The surface this nanobody covers is mostly a patch of β-strands on a phage protein from Pseudomonadota. Aromatic side chains lie among charged ones, some backbone is open to hydrogen bonding, and a nearby loop adds an aspartate and a threonine.

The target sequence: MSIVRKGVVVTGEYSGWKIVVVGDHDGDTGGYYLYLKKSDTEGFDYWFEHEAELQAQLFDFEVEWIAY

The starting nanobody: QVQLQESGGGLVQPGGSLRLSCAASGFTIRRYYSNWVRQAPGEGREWVSSISASHEYTYYADSVKGRFTIARDNVKNTLYLLMDSLKSDDTAVYYCARGTSHEYRNLALFDSWGQGTQVTVSS

Folding the sequences together gives this model.
Amino acid sequence: MSIVRKGVVVTGEYSGWKIVVVGDHDGDTGGYYLYLKKSDTEGFDYWFEHEAELQAQLFDFEVEWIAY
Amino acid sequence: QVQLQESGGGLVQPGGSLRLSCAASGFTIRRYYSNWVRQAPGEGREWVSSISASHEYTYYADSVKGRFTIARDNVKNTLYLLMDSLKSDDTAVYYCARGTSHEYRNLALFDSWGQGTQVTVSS
Repeated sequence: MSIVRKGVVVTGEYSGWKIVVVGDHDGDTGGYYLYLKKSDTEGFDYWFEHEAELQAQLFDFEVEWIAY
Repeated sequence: QVQLQESGGGLVQPGGSLRLSCAASGFTIRRYYSNWVRQAPGEGREWVSSISASHEYTYYADSVKGRFTIARDNVKNTLYLLMDSLKSDDTAVYYCARGTSHEYRNLALFDSWGQGTQVTVSS
């Protein structure tokens, strides 16, 4: 399970929140987690089986992705 | 055949503790939000606690914060509610429910429910 992408939401309700995409290919679920983090202890997440569903959800957010 | 089955309810004195269990079958609990909801006699359903799909985030109603703990056992595919410092106001039927949305307080969005387990707190 590894971090795929990290960024910051730049507009809307979740402006300023961290956003993190994590793959779980070798884990329990075999899919992807998408985390929305207000702080270390506050936020919410999603699970998606396929990348297409993940990408569809990501369109709801305007994100400044961290250059790797 | 998504199923949720609660257990562990019972009669307890004020200040006592109980652990409720919710065995899930037909799905993997780490793919969903998992929720505890209670209904006191003659009352509507009241959201109690939720845990996010990844289990990284936990959420509690103000009335239970600091006394109740939501947990999961991924090997057993089972959700728990650890209840400490129980009060008479906690007397209710406790339900577990599955959700897919971060709107974890919106009971209308829960797509599967268990049958409930009774918790009675009386002296």

Residues are numbered sequentially along each chain, not by an antibody scheme. Every structure and every effect on binding here comes from computation rather than experiment. Each variant is built on the running best, and its mutation is kept only if it improves on that design.

Is S52N an upgrade, given that this CDR2 serine hydrogen-bonds to the target's D45? No, it is predicted to be a sideways move. Asparagine keeps the bond and rests against D45, while the binder's Y33 gains a bond to that aspartate and its Y57 loses contact with it. The changes may simply cancel.

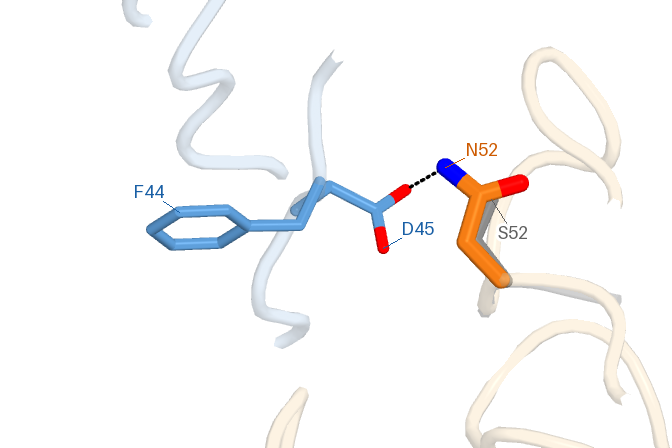
S52N beside target F44 and D45, with the old side chain in gray, the new one in orange and target residues in blue. Here and below, any dashes link polar atoms that lie close in one sampled model; the text counts only contacts that most of the models share.

Does Y57V, which replaces a CDR2 tyrosine lying along the target from T41 to D45, make the binder less sticky? Yes, it is predicted to be far less sticky. No reliable pose emerges, but a short, branched valine probably cannot span the stretch that the ring covers.

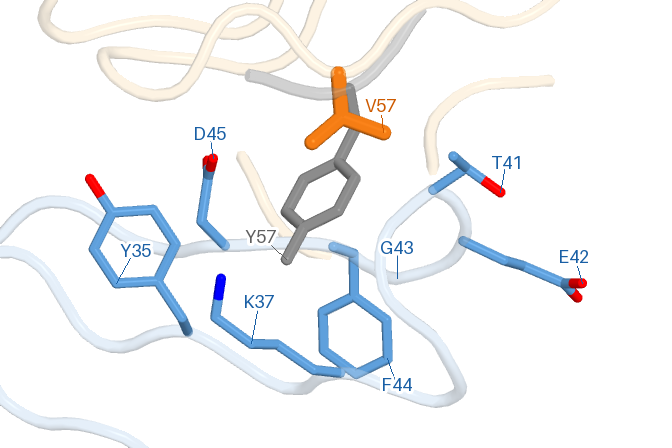
Y57V laid onto the earlier design's pose, with target Y35, K37 and T41 through D45.

S54 in CDR2 nestles against the target's Y33 and Y35 and bonds to its D45 through both backbone and side chain. How does S54I affect the thermodynamic favourability of binding? Computed favourability drops steeply, and the binder cannot be placed with confidence. Isoleucine has no hydroxyl to offer D45 and is likely too bulky for the spot.

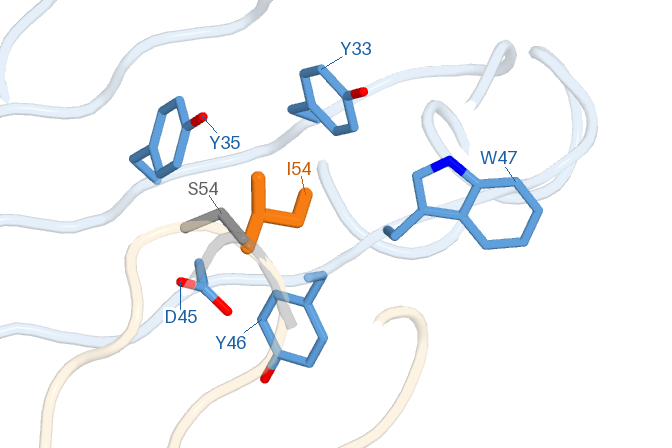
S54I among target Y33, Y35, D45, Y46 and W47.

The binder's own Y33, in CDR1, leans on target D45 and hydrogen-bonds to its backbone. Is Y33W better, worse or a tie? Worse, by prediction. Tryptophan retains the backbone bond but packs against target F44 instead of D45, which suggests that the larger ring sits less comfortably.

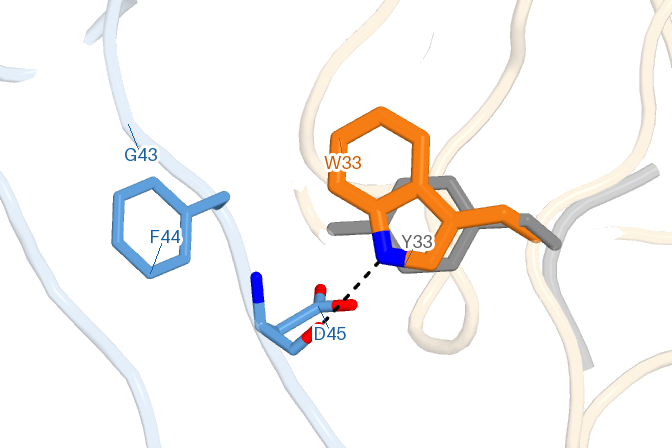
Binder Y33W with target G43, F44 and D45.

R31 in CDR1 touches the target's T29 and W47 and bonds to the T29 backbone. Does R31K improve on the running best? No, predicted binding is about level. Lysine loses the hydrogen bond but still lies against both residues, so the long side chain may matter more than its tip.

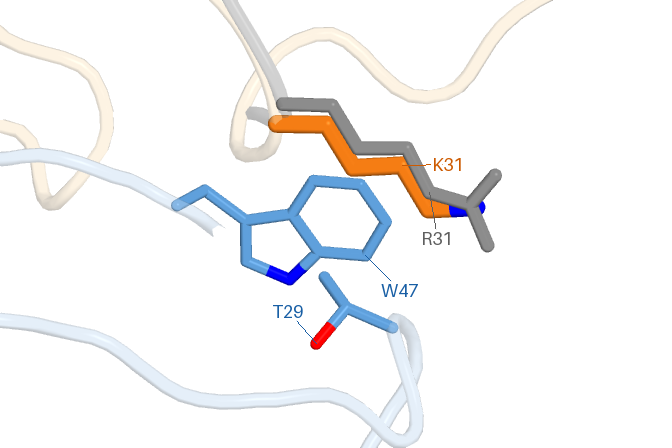
R31K next to target T29 and W47.

Is the binder less sticky with Y57S, a small polar residue in place of the ring covering target T41 to D45? Yes, its modelled stickiness falls a long way. There is no trustworthy pose to inspect, but a hydroxyl alone appears to be no substitute for the ring.

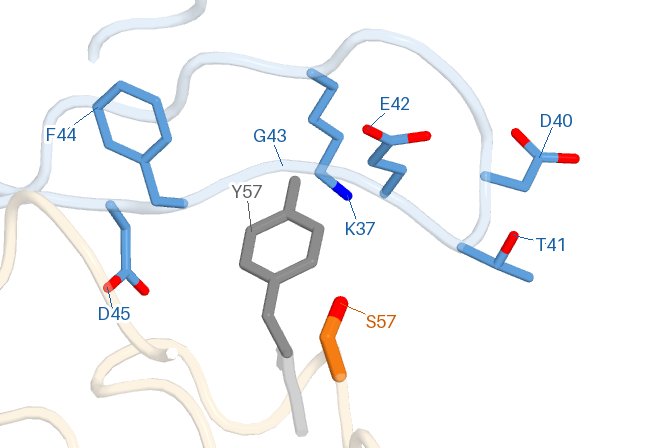
Y57S with target K37 and D40 through D45.

What happens to the favourability of binding when S52A removes the hydroxyl that bonds to target D45? It is predicted to go down. Alanine only grazes the aspartate, and the missing hydrogen bond is the likely cost, since asparagine keeps that bond and is tolerated.

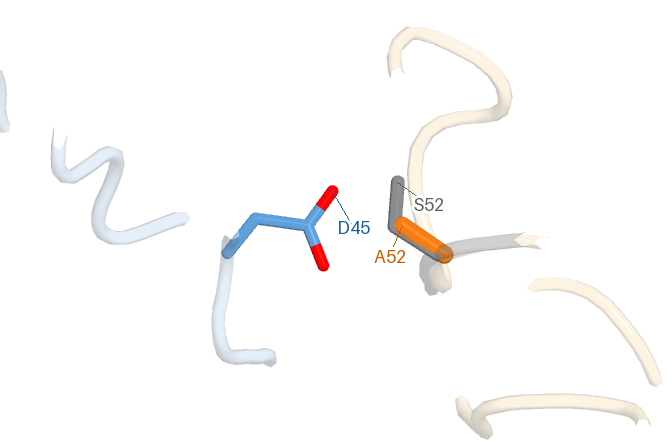
S52A beside target D45.

Better, worse or tie: where does Y57F fall, taking the hydroxyl off the ring that lies along target T41 to D45? It is computed to be better, and it joins the running best. Phenylalanine covers the same stretch and also reaches target K37. The ring seems to be what counts, and it may settle more easily without a polar tip.

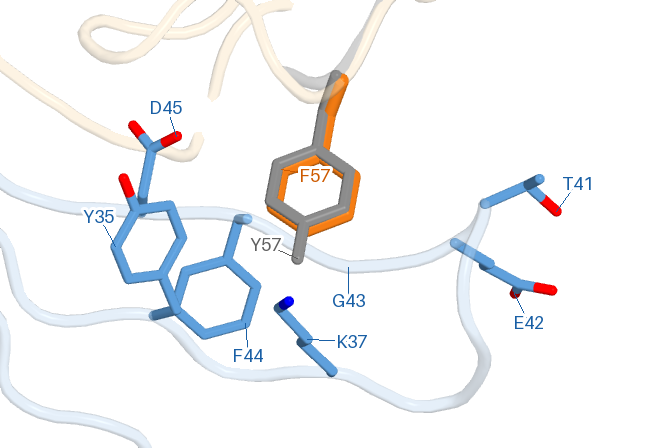
Y57F with target Y35, K37 and T41 through D45.

Is the binder mutation Y33R an upgrade, putting a positive charge where tyrosine packs against target D45 and bonds to its backbone? No, it is a large predicted downgrade. Arginine loses the bond and hardly reaches target F44 or D45. An opposite charge apparently cannot make up for a well-placed ring.

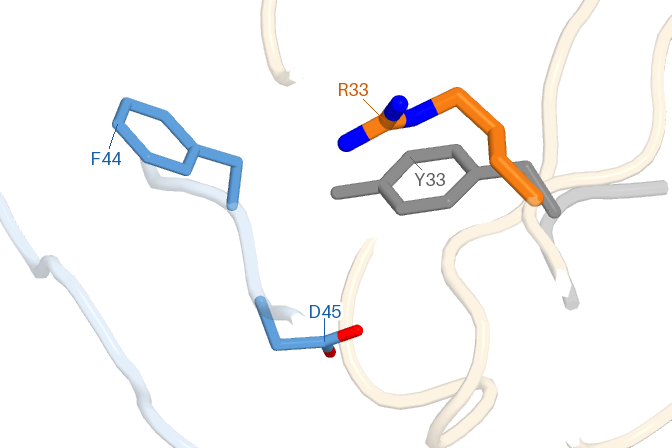
Binder Y33R near target F44 and D45.

T28 in CDR1 has no lasting contact with the target. Does T28N make the binder less sticky? No, it is predicted to be stickier, and the mutation is carried forward with Y57F. Asparagine brushes the target's loop at D28 and T29. Its amide may find a polar partner there, though such light contact is a thin explanation.

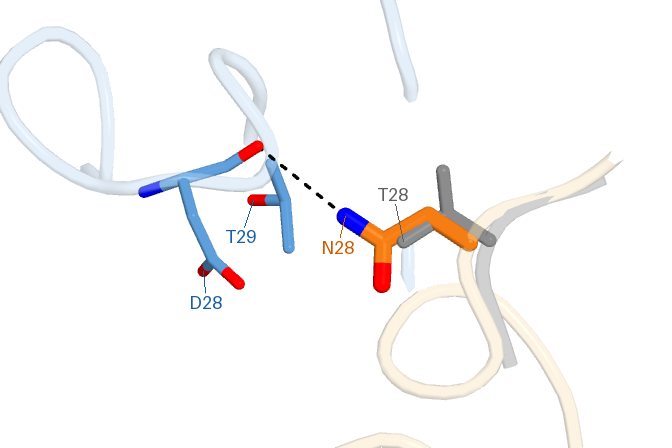
Binder T28N with target D28 and T29.

How does the favourability of binding respond to S52D, at the serine that bonds to target D45? It goes down in the calculation. The new aspartate sits close to D45, and the binder's F57 loses its contact with that residue. Repulsion between like charges probably outweighs the hydrogen bonds gained elsewhere, to target Y35 and Y14.

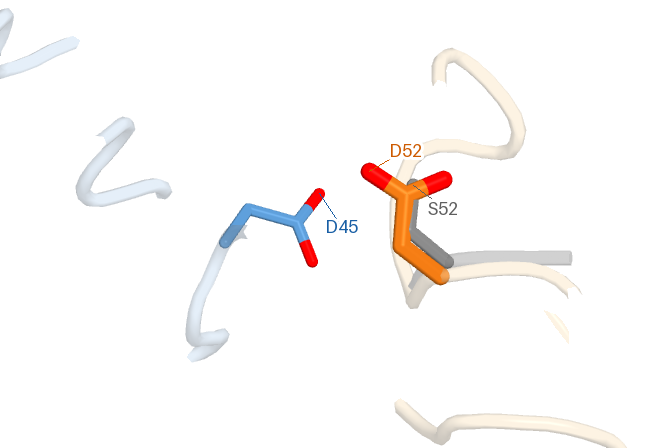
S52D next to target D45.

Would you tag N28Y better, worse or a tie, as it replaces the binder asparagine that skims target D28 and T29? The prediction is worse. Tyrosine finds no stable contact, although the binder's R30 picks up one with T29. A small amide seems to suit this loop better than a large ring.

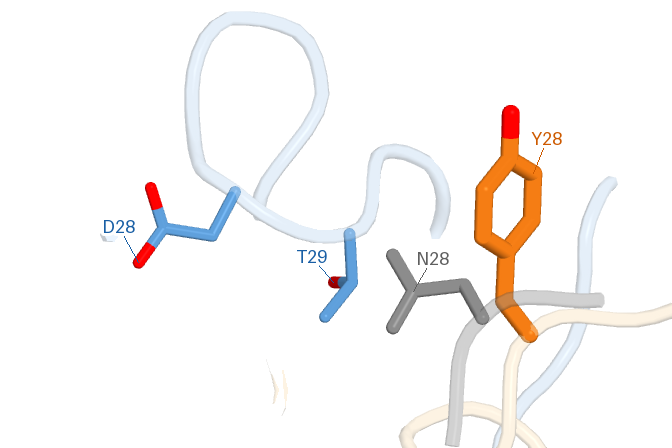
Binder N28Y with target D28 and T29.

In the running best, H102 of CDR3 rests on the target's F44 and Y46. Is H102K a step up? No, it is a sideways step in modelled binding. Lysine holds on to F44 alone, and its long chain may supply enough packing to stand in for histidine.

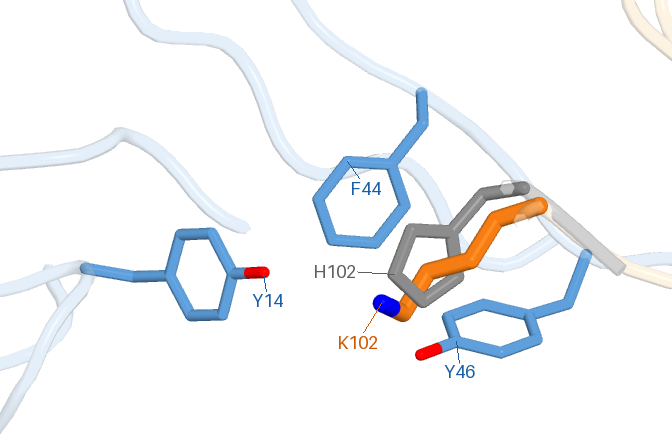
H102K among target Y14, F44 and Y46.

R30 in CDR1 packs against target D28, forms a salt bridge with it, and bonds through its own backbone to target Y33. Does R30Y cost the binder stickiness? Yes, it is expected to be less sticky. Tyrosine keeps the backbone bond and shifts onto target T29, which the binder's R31 lets go of, while binder Y33 stops packing on target D45. The lost charge pair and these knock-on changes probably share the blame.

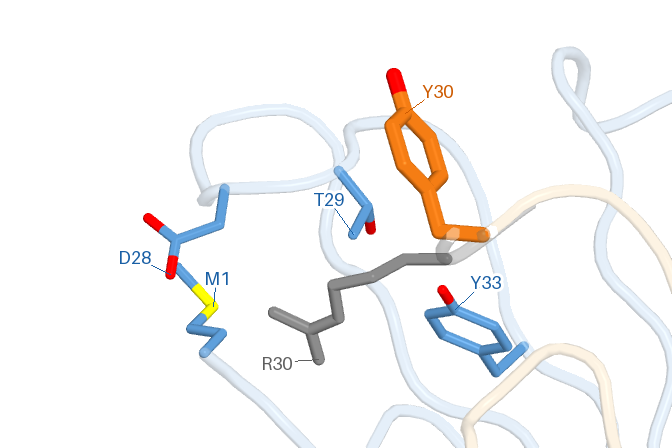
R30Y with target M1, D28, T29 and Y33.

Does binding become more or less favourable with H102L, which puts leucine where histidine meets target F44 and Y46? Less favourable, according to the prediction. Leucine touches only Y46. Since the tolerated lysine touches only F44, that may be the more valuable contact.

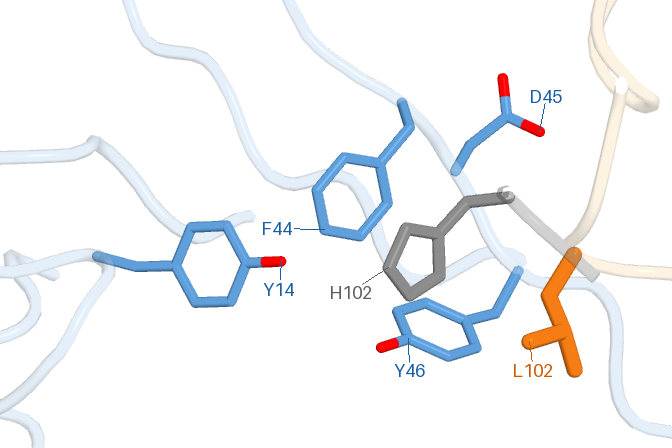
H102L with target Y14, F44, D45 and Y46.

H55 in CDR2 makes only glancing contact with target D45. Does H55G come out better, worse or tied? Its predicted binding is better, so it enters the running best alongside Y57F and T28N. Glycine is just as marginal a partner for D45, so the contacts do not explain the gain. Its flexible backbone might ease the turn in CDR2.

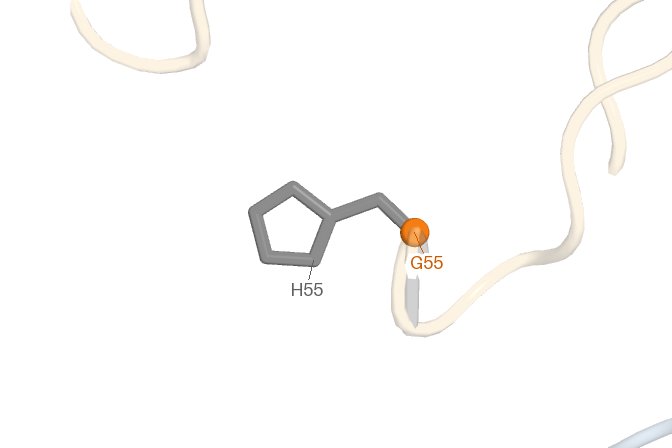
H55G, with no target residue close enough to be drawn.

Is the binder mutation Y33A an upgrade, trimming the side chain that lies on target D45 and bonds to its backbone? No, it is a computed downgrade. Alanine has no steady hold on the target, and binder F57 slips off D45. New CDR3 contacts with target F44 and Y46 apparently fall short of compensating.

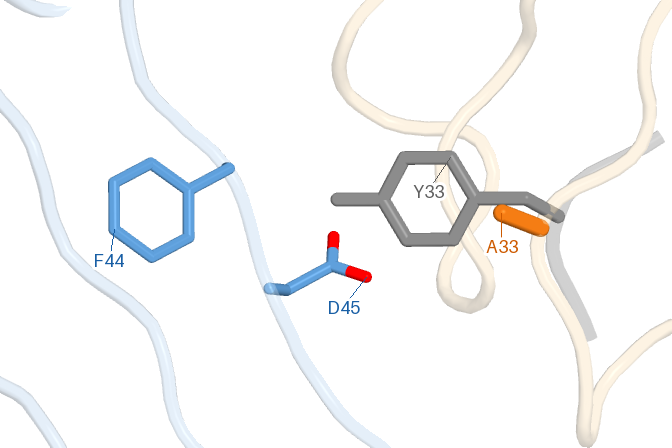
Binder Y33A beside target F44 and D45.

Does the binder become less sticky with R30W, at the arginine that forms a salt bridge with target D28? Yes, less sticky in the model. Tryptophan keeps the backbone bond to target Y33, and both packs against and bonds to target T29. But binder R31 loses its grip on T29, and binder N28 loses a hydrogen bond it makes to D28 in the running best. As with tyrosine, the ring seems to sacrifice the charge pair and displace a neighbour.

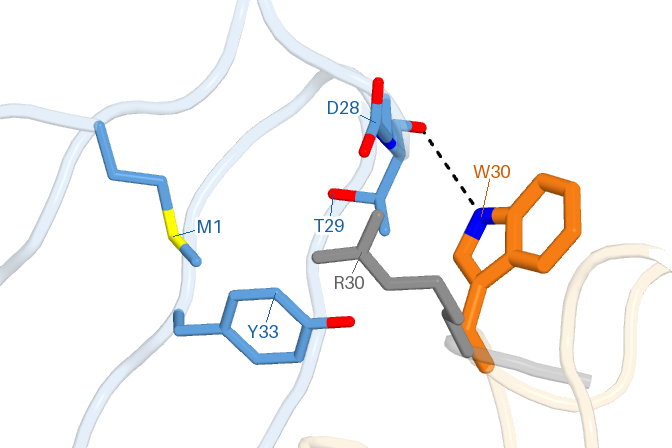
R30W with target M1, D28, T29 and Y33.

The best design overall combines T28N, H55G and Y57F. It is predicted to bind far better than the start, with a confidently modelled interface.

Its sequence: QVQLQESGGGLVQPGGSLRLSCAASGFNIRRYYSNWVRQAPGEGREWVSSISASGEFTYYADSVKGRFTIARDNVKNTLYLLMDSLKSDDTAVYYCARGTSHEYRNLALFDSWGQGTQVTVSS

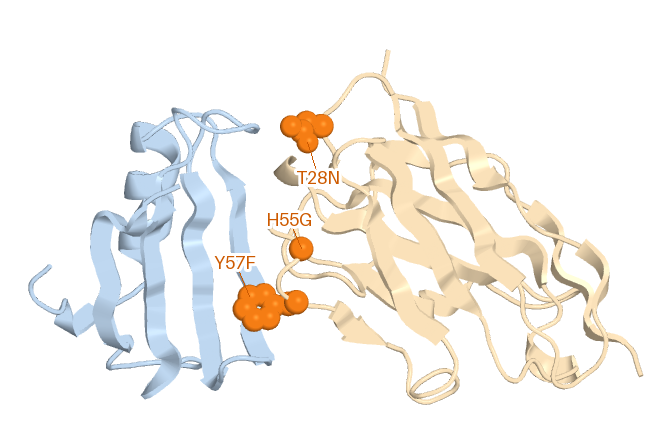
The whole final complex, with the target in pale blue, the binder in pale orange and the side chains that differ from the start as orange spheres.

So what does this target want from a binder? The predictions favour surrounding its D45 with hydrogen bonds, from the binder's Y33, S52, S54 and the backbone of A53. On the binder, tyrosine beats every alternative tried at 33, position 52 prefers a neutral donor such as serine or asparagine, and 54 does far better with serine than with isoleucine. Position 57 calls for an aromatic ring to cover target T41 to D45, preferably phenylalanine, and glycine is favoured over histidine at 55.

Around that core, the predictions favour arginine at binder position 30 and asparagine at 28, both facing target D28. Arginine or lysine serves at 31, against target T29 and W47, and histidine or lysine at 102, against target F44. The binder changes they argue against are losing the ring at 57, swapping out the tyrosine at 33, adding bulk at 54, placing alanine or a negative charge at 52, putting aromatics at 28 or 30, and using leucine at 102.